# Side-chain substitutions in a minibinder against a RelE/StbE toxin

The starting design is a helical minibinder of 81 residues that lays its first two helices against a bacterial addiction module toxin of the RelE/StbE family.

Target sequence: MIWAVEFLPEAEDDFSRLDGSRQRLIAKAIEKARKNPLPSTEGGYGKPLGNHSVSALAELLKIKLKQQGLRIVYRLQRTDTRMLIIVIGVRTDGEVYKETQRRIDRHK

Starting binder sequence: SEEEIRRELRREVLRKFLELTALASLRAMRRLREFFKKILALIKAGKFKEAAALLEEMIAYAKKHAGEEDDEERALKKKQQ

Predicted starting complex, target first:
């Protein structure tokens, strides 16, 4: 089963600003994750974003590209079988969490 | 509407670019990125027919060059043996 992938407009911009090597790594990570984007506790590739109580409730998950220091934050939309990409970039967990909240609030 | 067309074409181009680059060789990636940048610029300029035509060219390029990374990987694996 392969999940759909959608981007917030800001995440499209994040992706477009990356250099080619980072874009390739991000693309590979997304194509791999969409095969099973569930939380790691459910056998998927997604890890809870930040504080588990808030992130788990909103189904906010991340994928870390360890060598590049890159993070992909997405919301898992189970009813639609969809990953909604919210943030892509080089950020600390705290910065990624705050930016994720800001973007979600803008698009309610 | 024009804004809906722009938005949908940009999404399709991004989705297709992701699919193609996930499988591309490093050499192919340079050309795919050139296509991608030009397509996005055309969409931004409202040149949707030109953007769609260039998207088809990007897809055709990727299909023609499928498997090229496998040759490089095979060469590296043979040297390791």
């Amino acid at each position: 089963m392969i999940w759909a992938v959608e981007f917030l407009p800001e995440a499209e911009d994040d992706f477009s600003r990356l250099d080619g090597s980072r874009q390739r790594l991000i693309a590979k990570a997304i194509e791999k994750a969409r095969k099973n984007p569930l939380p790691s506790t459910e056998g998927g590739y997604g890890k809870p974003l930040g504080n588990h109580s808030v992130s788990a409730l909103a189904e906010l998950l991340k994928i870390k590209l360890k060598q590049q220091g890159l993070r992909i934050v997405y919301r898992l939309q189970r009813t639609d079988t969809r990953m909604l990409i919210i943030v892509i970039g080089v950020r600390t967990d705290g910065e990624v969490y705050k930016e994720t909240q800001r973007r979600i609030d803008r698009h309610k | 509407s024009e804004e809906e067309i722009r938005r949908e074409l940009r999404r399709e181009v991004l989705r297709k670019f992701l699919e193609l680059t996930a499988l591309a060789s490093l050499r192919a990636m340079r050309r795919l990125r050139e296509f991608f940048k030009k397509i996005l610029a055309l969409i931004k300029a409202g040149k949707f027919k030109e953007a769609a035509a260039l998207l088809e060219e990007m897809i055709a390029y990727a299909k023609k060059h499928a498997g090229e990374e496998d040759d490089e990987e095979r060469a590296l694996k043979k040297k390791q043996q």

Binder helix 1 supplies most of the nonpolar contact. Its L14, F17 and L18 cover a patch formed by target F7, F15 and A27, while its R10 and R15 pair with acidic target residues nearby. From helix 2, binder L26 and M29 lie against target R24, and binder R33 hydrogen-bonds to target Q23 and the backbone of target L18.

All the structures and binding effects described here come from computation, not from measurement. Each mutant is compared with the parent, meaning the best design up to that point.

## 1. L26→D

Predicted binding is about the same with L26→D. The binder's leucine rests against target R24, and aspartate replaces that packing with a salt bridge to the same arginine. Elsewhere, binder A22 loses contact with target A27. The charge pair may only repay the packing given up, and the parent keeps leucine.

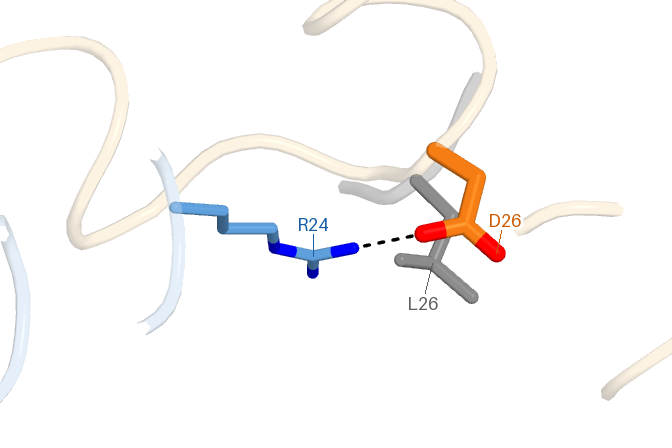
L26→D beside target R24, with the old side chain in gray, the new one in orange and target residues in blue. In every panel, a dashed line is a polar contact in that particular model; some don't hold up in repeat predictions, and the text doesn't count them.

## 2. L26→E

L26→E also comes out level in the prediction. Glutamate has the charge to complement target R24, yet it only grazes that residue. Since the leucine's packing disappears at no evident cost, it probably contributes little.

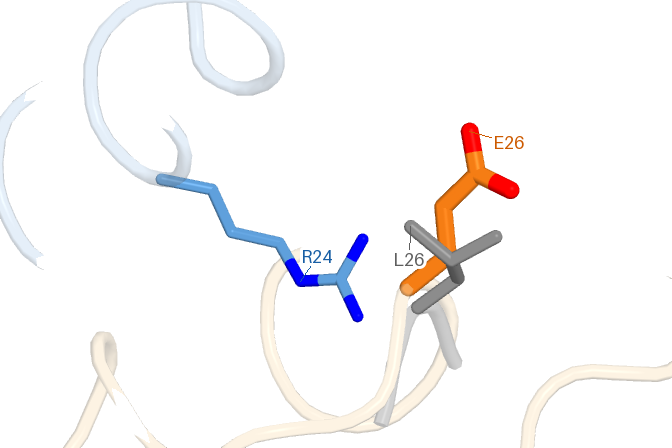
L26→E, shown with target R24.

## 3. L14→K

L14→K is predicted to weaken binding. In the parent, this leucine sits against target F7, E12 and F15. The lysine mutant cannot be placed on the target with confidence, so its contacts are unknown. A likely explanation is that a charged group is costly beside two phenylalanine rings, even with an acidic residue close by.

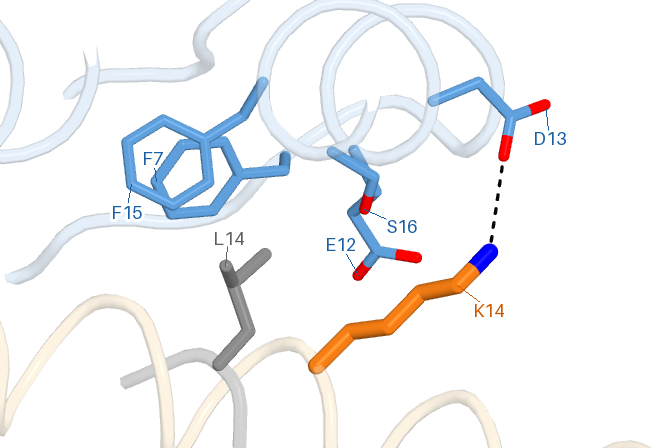
L14→K among target F7, E12, D13, F15 and S16.

## 4. M29→F

With M29→F, predicted binding is stronger. Phenylalanine lies on target G20 and R24, just as methionine does. Around it, binder T21 gains contact with target R24 and A27, and binder A22 gains a backbone hydrogen bond to target K28. Binder A22 and R33 give up their packing against target A27 and D19, respectively.

Glycine has no side chain, so it leaves the surface of the target helix exposed. A hydrophobic group less flexible than methionine may cover that spot more steadily and help the neighboring residues settle. This mutant becomes the parent.

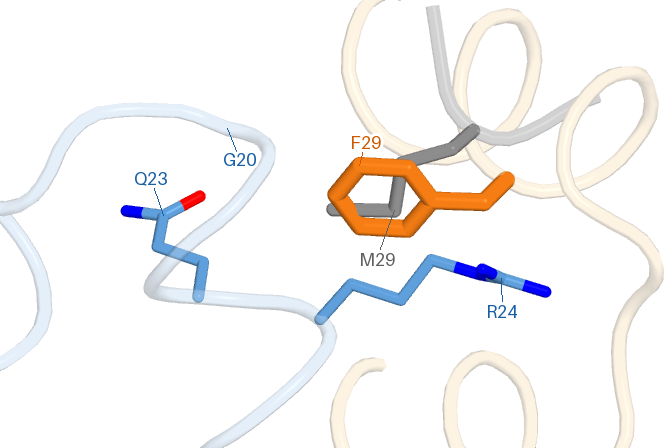
M29→F next to target G20, Q23 and R24.

## 5. L18→P

The binder substitution L18→P comes out far behind in the prediction. Leucine here touches target F7, F15 and A27, whereas the proline mutant has no reliable bound arrangement. Proline lacks the backbone NH needed for helical hydrogen bonding, so it plausibly distorts helix 1 as well as removing a central contact.

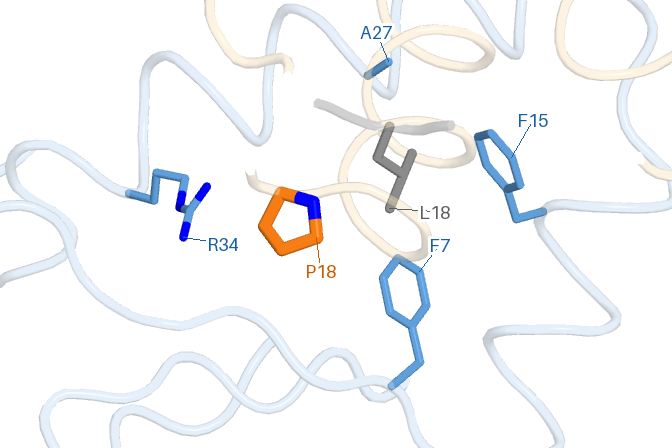
L18→P, with the mutant superimposed on the parent's pose near target F7, F15, A27 and R34.

## 6. R33→H

R33→H is computed to be unfavorable. Histidine retains the arginine's contact with target G20 and a hydrogen bond to target Q23, but no longer packs against Q23. This suggests that arginine's long side chain offers useful surface in addition to its polar tip. R33 stays.

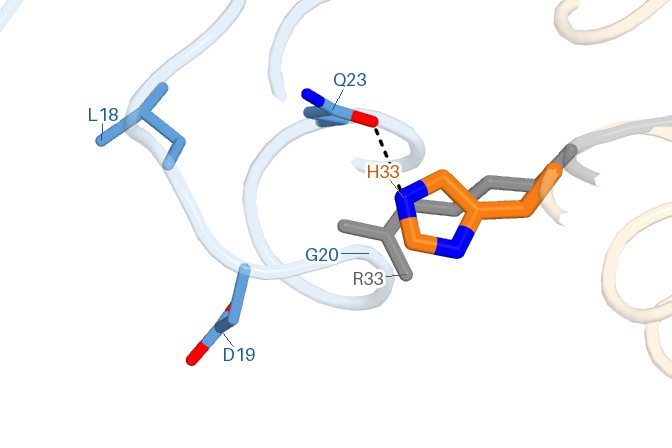
R33→H with target L18, D19, G20 and Q23.

## 7. F29→W

Predicted binding is much weaker after F29→W. Both rings touch target G20 and R24, so the contacts alone do not explain the drop. One possibility is that the larger indole fits poorly where the binder and target helices approach closely. The parent retains phenylalanine.

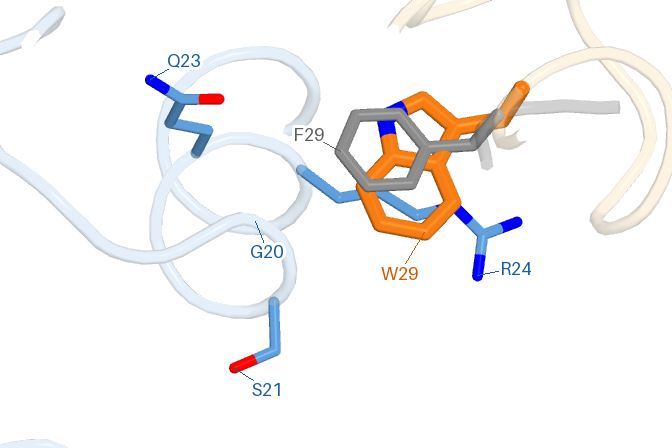
F29→W alongside target G20, S21, Q23 and R24.

## 8. E73→D

E73→D leaves predicted binding essentially unchanged. In the parent, this glutamate on binder helix 4 forms a salt bridge with target R24. Aspartate, one methylene shorter, makes no consistent contact with the target. The bridge appears dispensable, as solvent-exposed charge pairs often are, and the substitution is not carried forward.

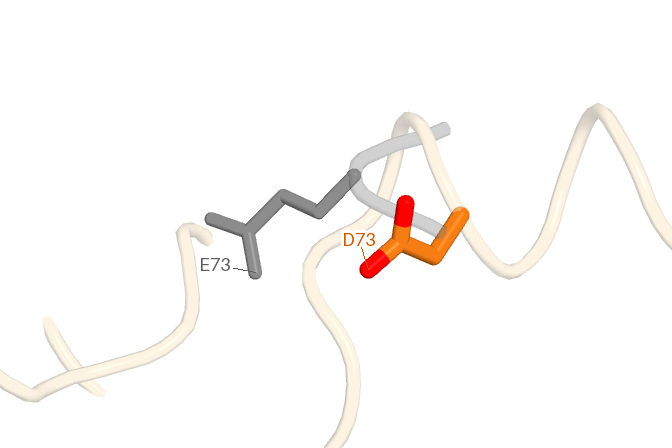
E73→D, with the parent binder overlaid on the mutant's pose and no target residue near enough to draw.

## 9. L18→F

Binder L18→F comes out neither ahead nor behind in the prediction. The ring keeps the contacts with target F7, F15 and A27 and extends to V5 and I30. Binder R11 and R15 gain salt bridges to target E12, and binder A22 touches target A27 again.

Against those gains, binder L14 loses target F7 and binder F36 loses target F15. The larger side chain may simply be taking over packing from its neighbors, so a wider reach need not mean a better fit. The parent is unchanged.

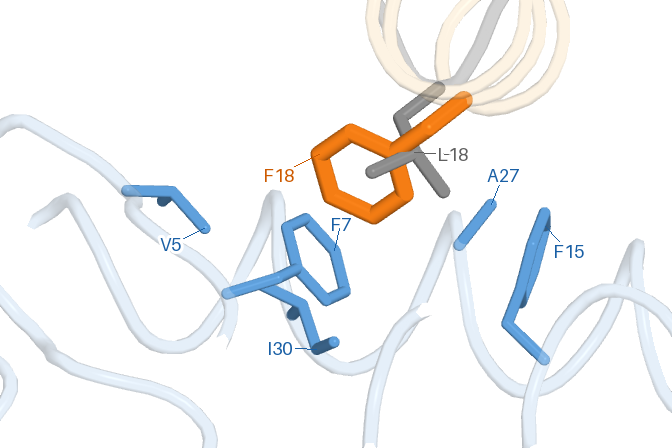
L18→F surrounded by target V5, F7, F15, A27 and I30.

## 10. L18→V

Binder L18→V is predicted to strengthen binding. Valine holds on to target F15 and A27 and exchanges the leucine's contact with F7 for one with I30. That exchange is not a full explanation, since phenylalanine also reaches I30 without benefit. Perhaps the compact, branched valine fits the patch without displacing its neighbors. V18 joins F29 in the parent.

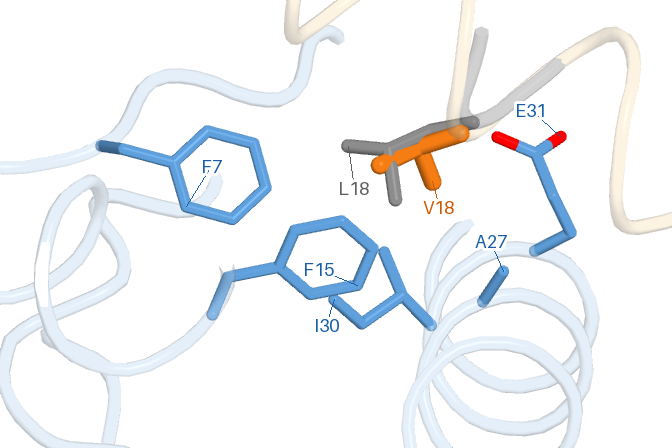
L18→V facing target F7, F15, A27, I30 and E31.

## 11. F29→Y

F29→Y is computed to be roughly neutral. Tyrosine preserves the packing on target G20 and R24 and adds hydrogen bonds to the G20 backbone and to Q23. Binder F17, V18 and A22 pick up target Q23, E31 and K28, respectively, while binder R33 stops packing against Q23.

The site evidently has room for the hydroxyl. Its hydrogen bonds may do little more than replace those the same groups would make with water, and F29 remains.

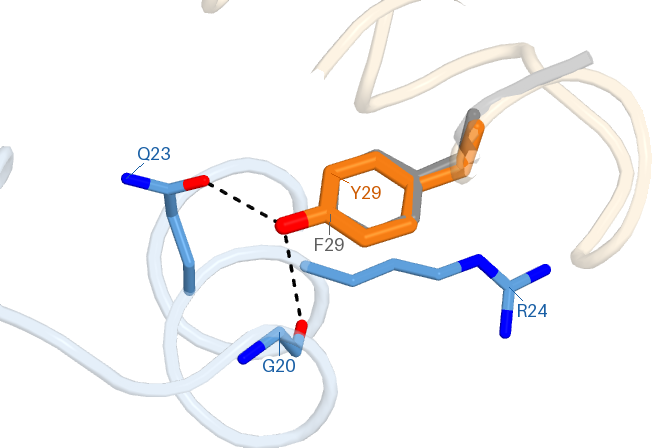
F29→Y, shown with target G20, Q23 and R24.

## 12. R15→M

R15→M makes no clear difference to predicted binding. In the current parent, binder R15 only brushes target V5, while methionine settles against both V5 and F7 on the target's strand. A nonpolar side chain suits those residues, but the contact may be too peripheral to matter. Arginine is retained.

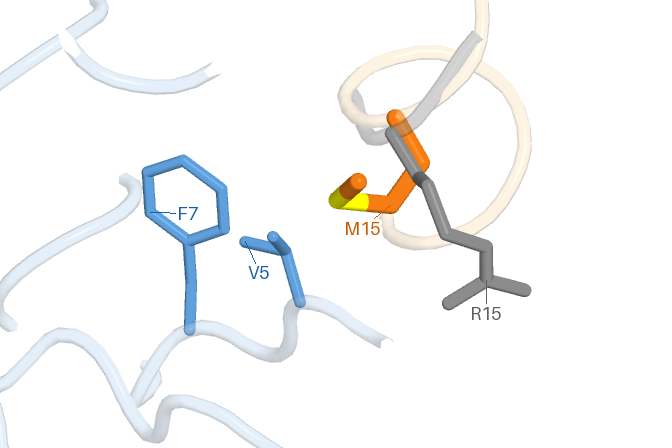
R15→M beside target V5 and F7.

## 13. L26→A

The L26→A mutant roughly ties with the parent in the prediction. Alanine scarcely reaches target R24, and the salt bridge from binder E73 to R24 is lost too. Together with the aspartate and glutamate mutants, this suggests that little depends on the side chain at binder position 26. Leucine stays in place.

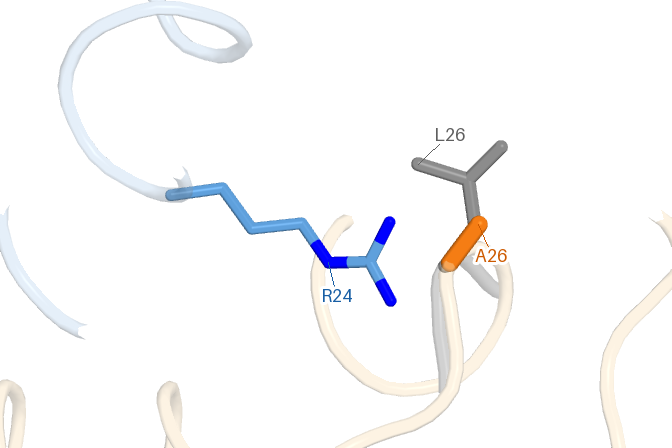
L26→A near target R24.

## 14. L14→V

L14→V comes out ahead in the prediction. Valine keeps the leucine's contacts with target F7 and E12 but lets go of F15. Meanwhile, binder V18 comes into contact with target F7, and binder D70 forms a salt bridge with target R24.

The new contacts all involve other binder residues, which suggests that a shorter side chain, still nonpolar, lets helix 1 seat more comfortably. The parent now carries V14, V18 and F29.

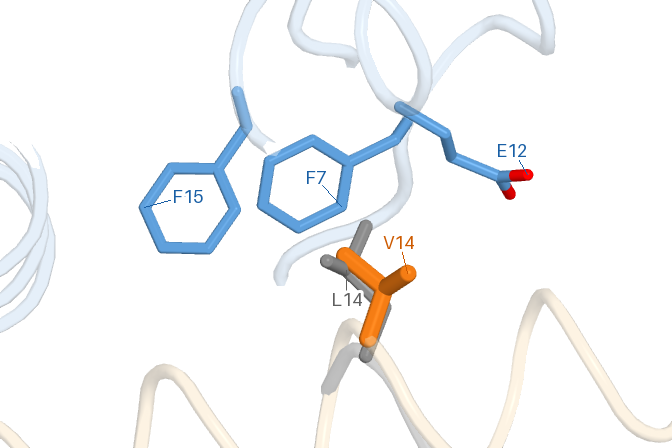
L14→V with target F7, E12 and F15.

## 15. F29→L

Predicted binding holds about steady with F29→L. Leucine covers target G20 and R24 as the ring does. Binder F17 and T21 gain contact with target Q23, and binder A22 with target A27. In exchange, binder V18, R33 and F36 lose their packing on target I30, Q23 and F15, respectively.

An aromatic ring therefore seems unnecessary, at least in this parent. Moderate bulk with less flexibility than methionine would account for the results at this position. F29 is kept.

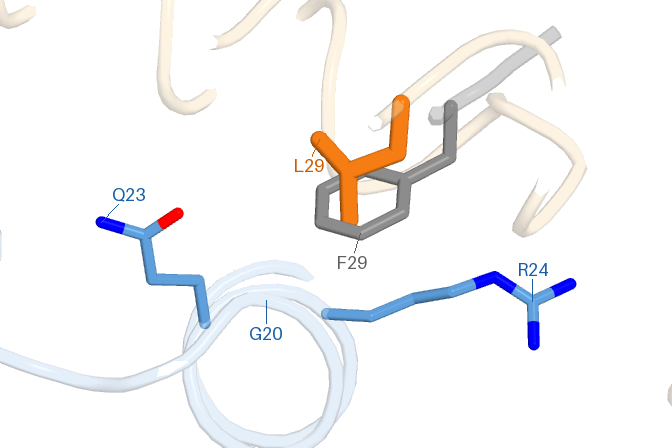
F29→L against target G20, Q23 and R24.

## 16. R15→V

R15→V has little computed effect on binding. The binder's arginine makes only glancing contact with target V5 and F7, whereas valine rests on F7. Binder V18 gains target E31, and the salt bridge between binder D70 and target R24 disappears. As with methionine, added nonpolar contact along this strand brings no apparent advantage, so the parent stands.

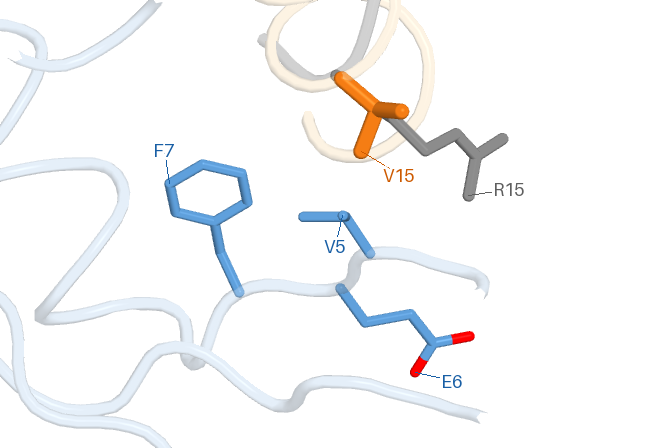
R15→V next to target V5, E6 and F7.

## 17. D70→Y

With D70→Y, predicted binding is much the same. The aspartate, in a binder loop, pairs with target R24, while tyrosine finds no lasting contact on the target. This salt bridge looks as expendable as the one from binder E73, and the substitution is not adopted.

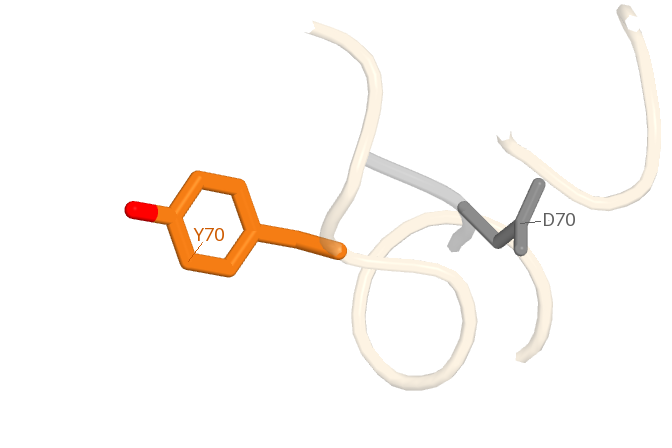
D70→Y, with the parent binder superimposed on the mutant's pose and no target residue close enough to show.

## The best design and what the target wants

The best design is mutant 14, which combines L14→V, L18→V and M29→F. Its predicted binding is much stronger than that of the starting design, and its interface is modelled with confidence.

Final binder sequence: SEEEIRRELRREVVRKFVELTALASLRAFRRLREFFKKILALIKAGKFKEAAALLEEMIAYAKKHAGEEDDEERALKKKQQ

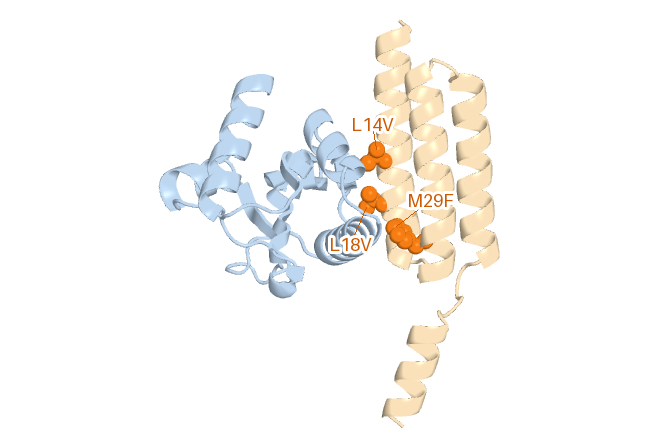
The whole final complex, with the target in pale blue, the binder in pale orange and the side chains changed by L14→V, L18→V and M29→F as orange spheres.

The predictions favor compact nonpolar side chains where binder helix 1 crosses target F7, F15, A27 and I30. Valine does best among the residues tried at binder positions 14 and 18, with binder F17 and F36 covering target F15 alongside them. Salt bridges border this patch in the final model, linking binder R10 to target E12 and D13, binder R11 to target E6, and binder E19 to target R34, though no mutant tests them directly.

On helix 2, the predictions favor a medium to fairly large hydrophobic residue at position 29, over target G20 and R24. Phenylalanine does better than methionine, and tyrosine or leucine serves about as well as phenylalanine. At binder position 33, arginine is preferred to histidine, and in the final model it hydrogen-bonds to target Q23 and the backbone of target L18.

Binder positions 15, 26, 70 and 73 tolerate the substitutions tried, and making or breaking a salt bridge to target R24 has little predicted effect in those mutants. The binder residues the predictions argue against are lysine at 14 and histidine at 33 and, most strongly, proline at 18 and tryptophan at 29.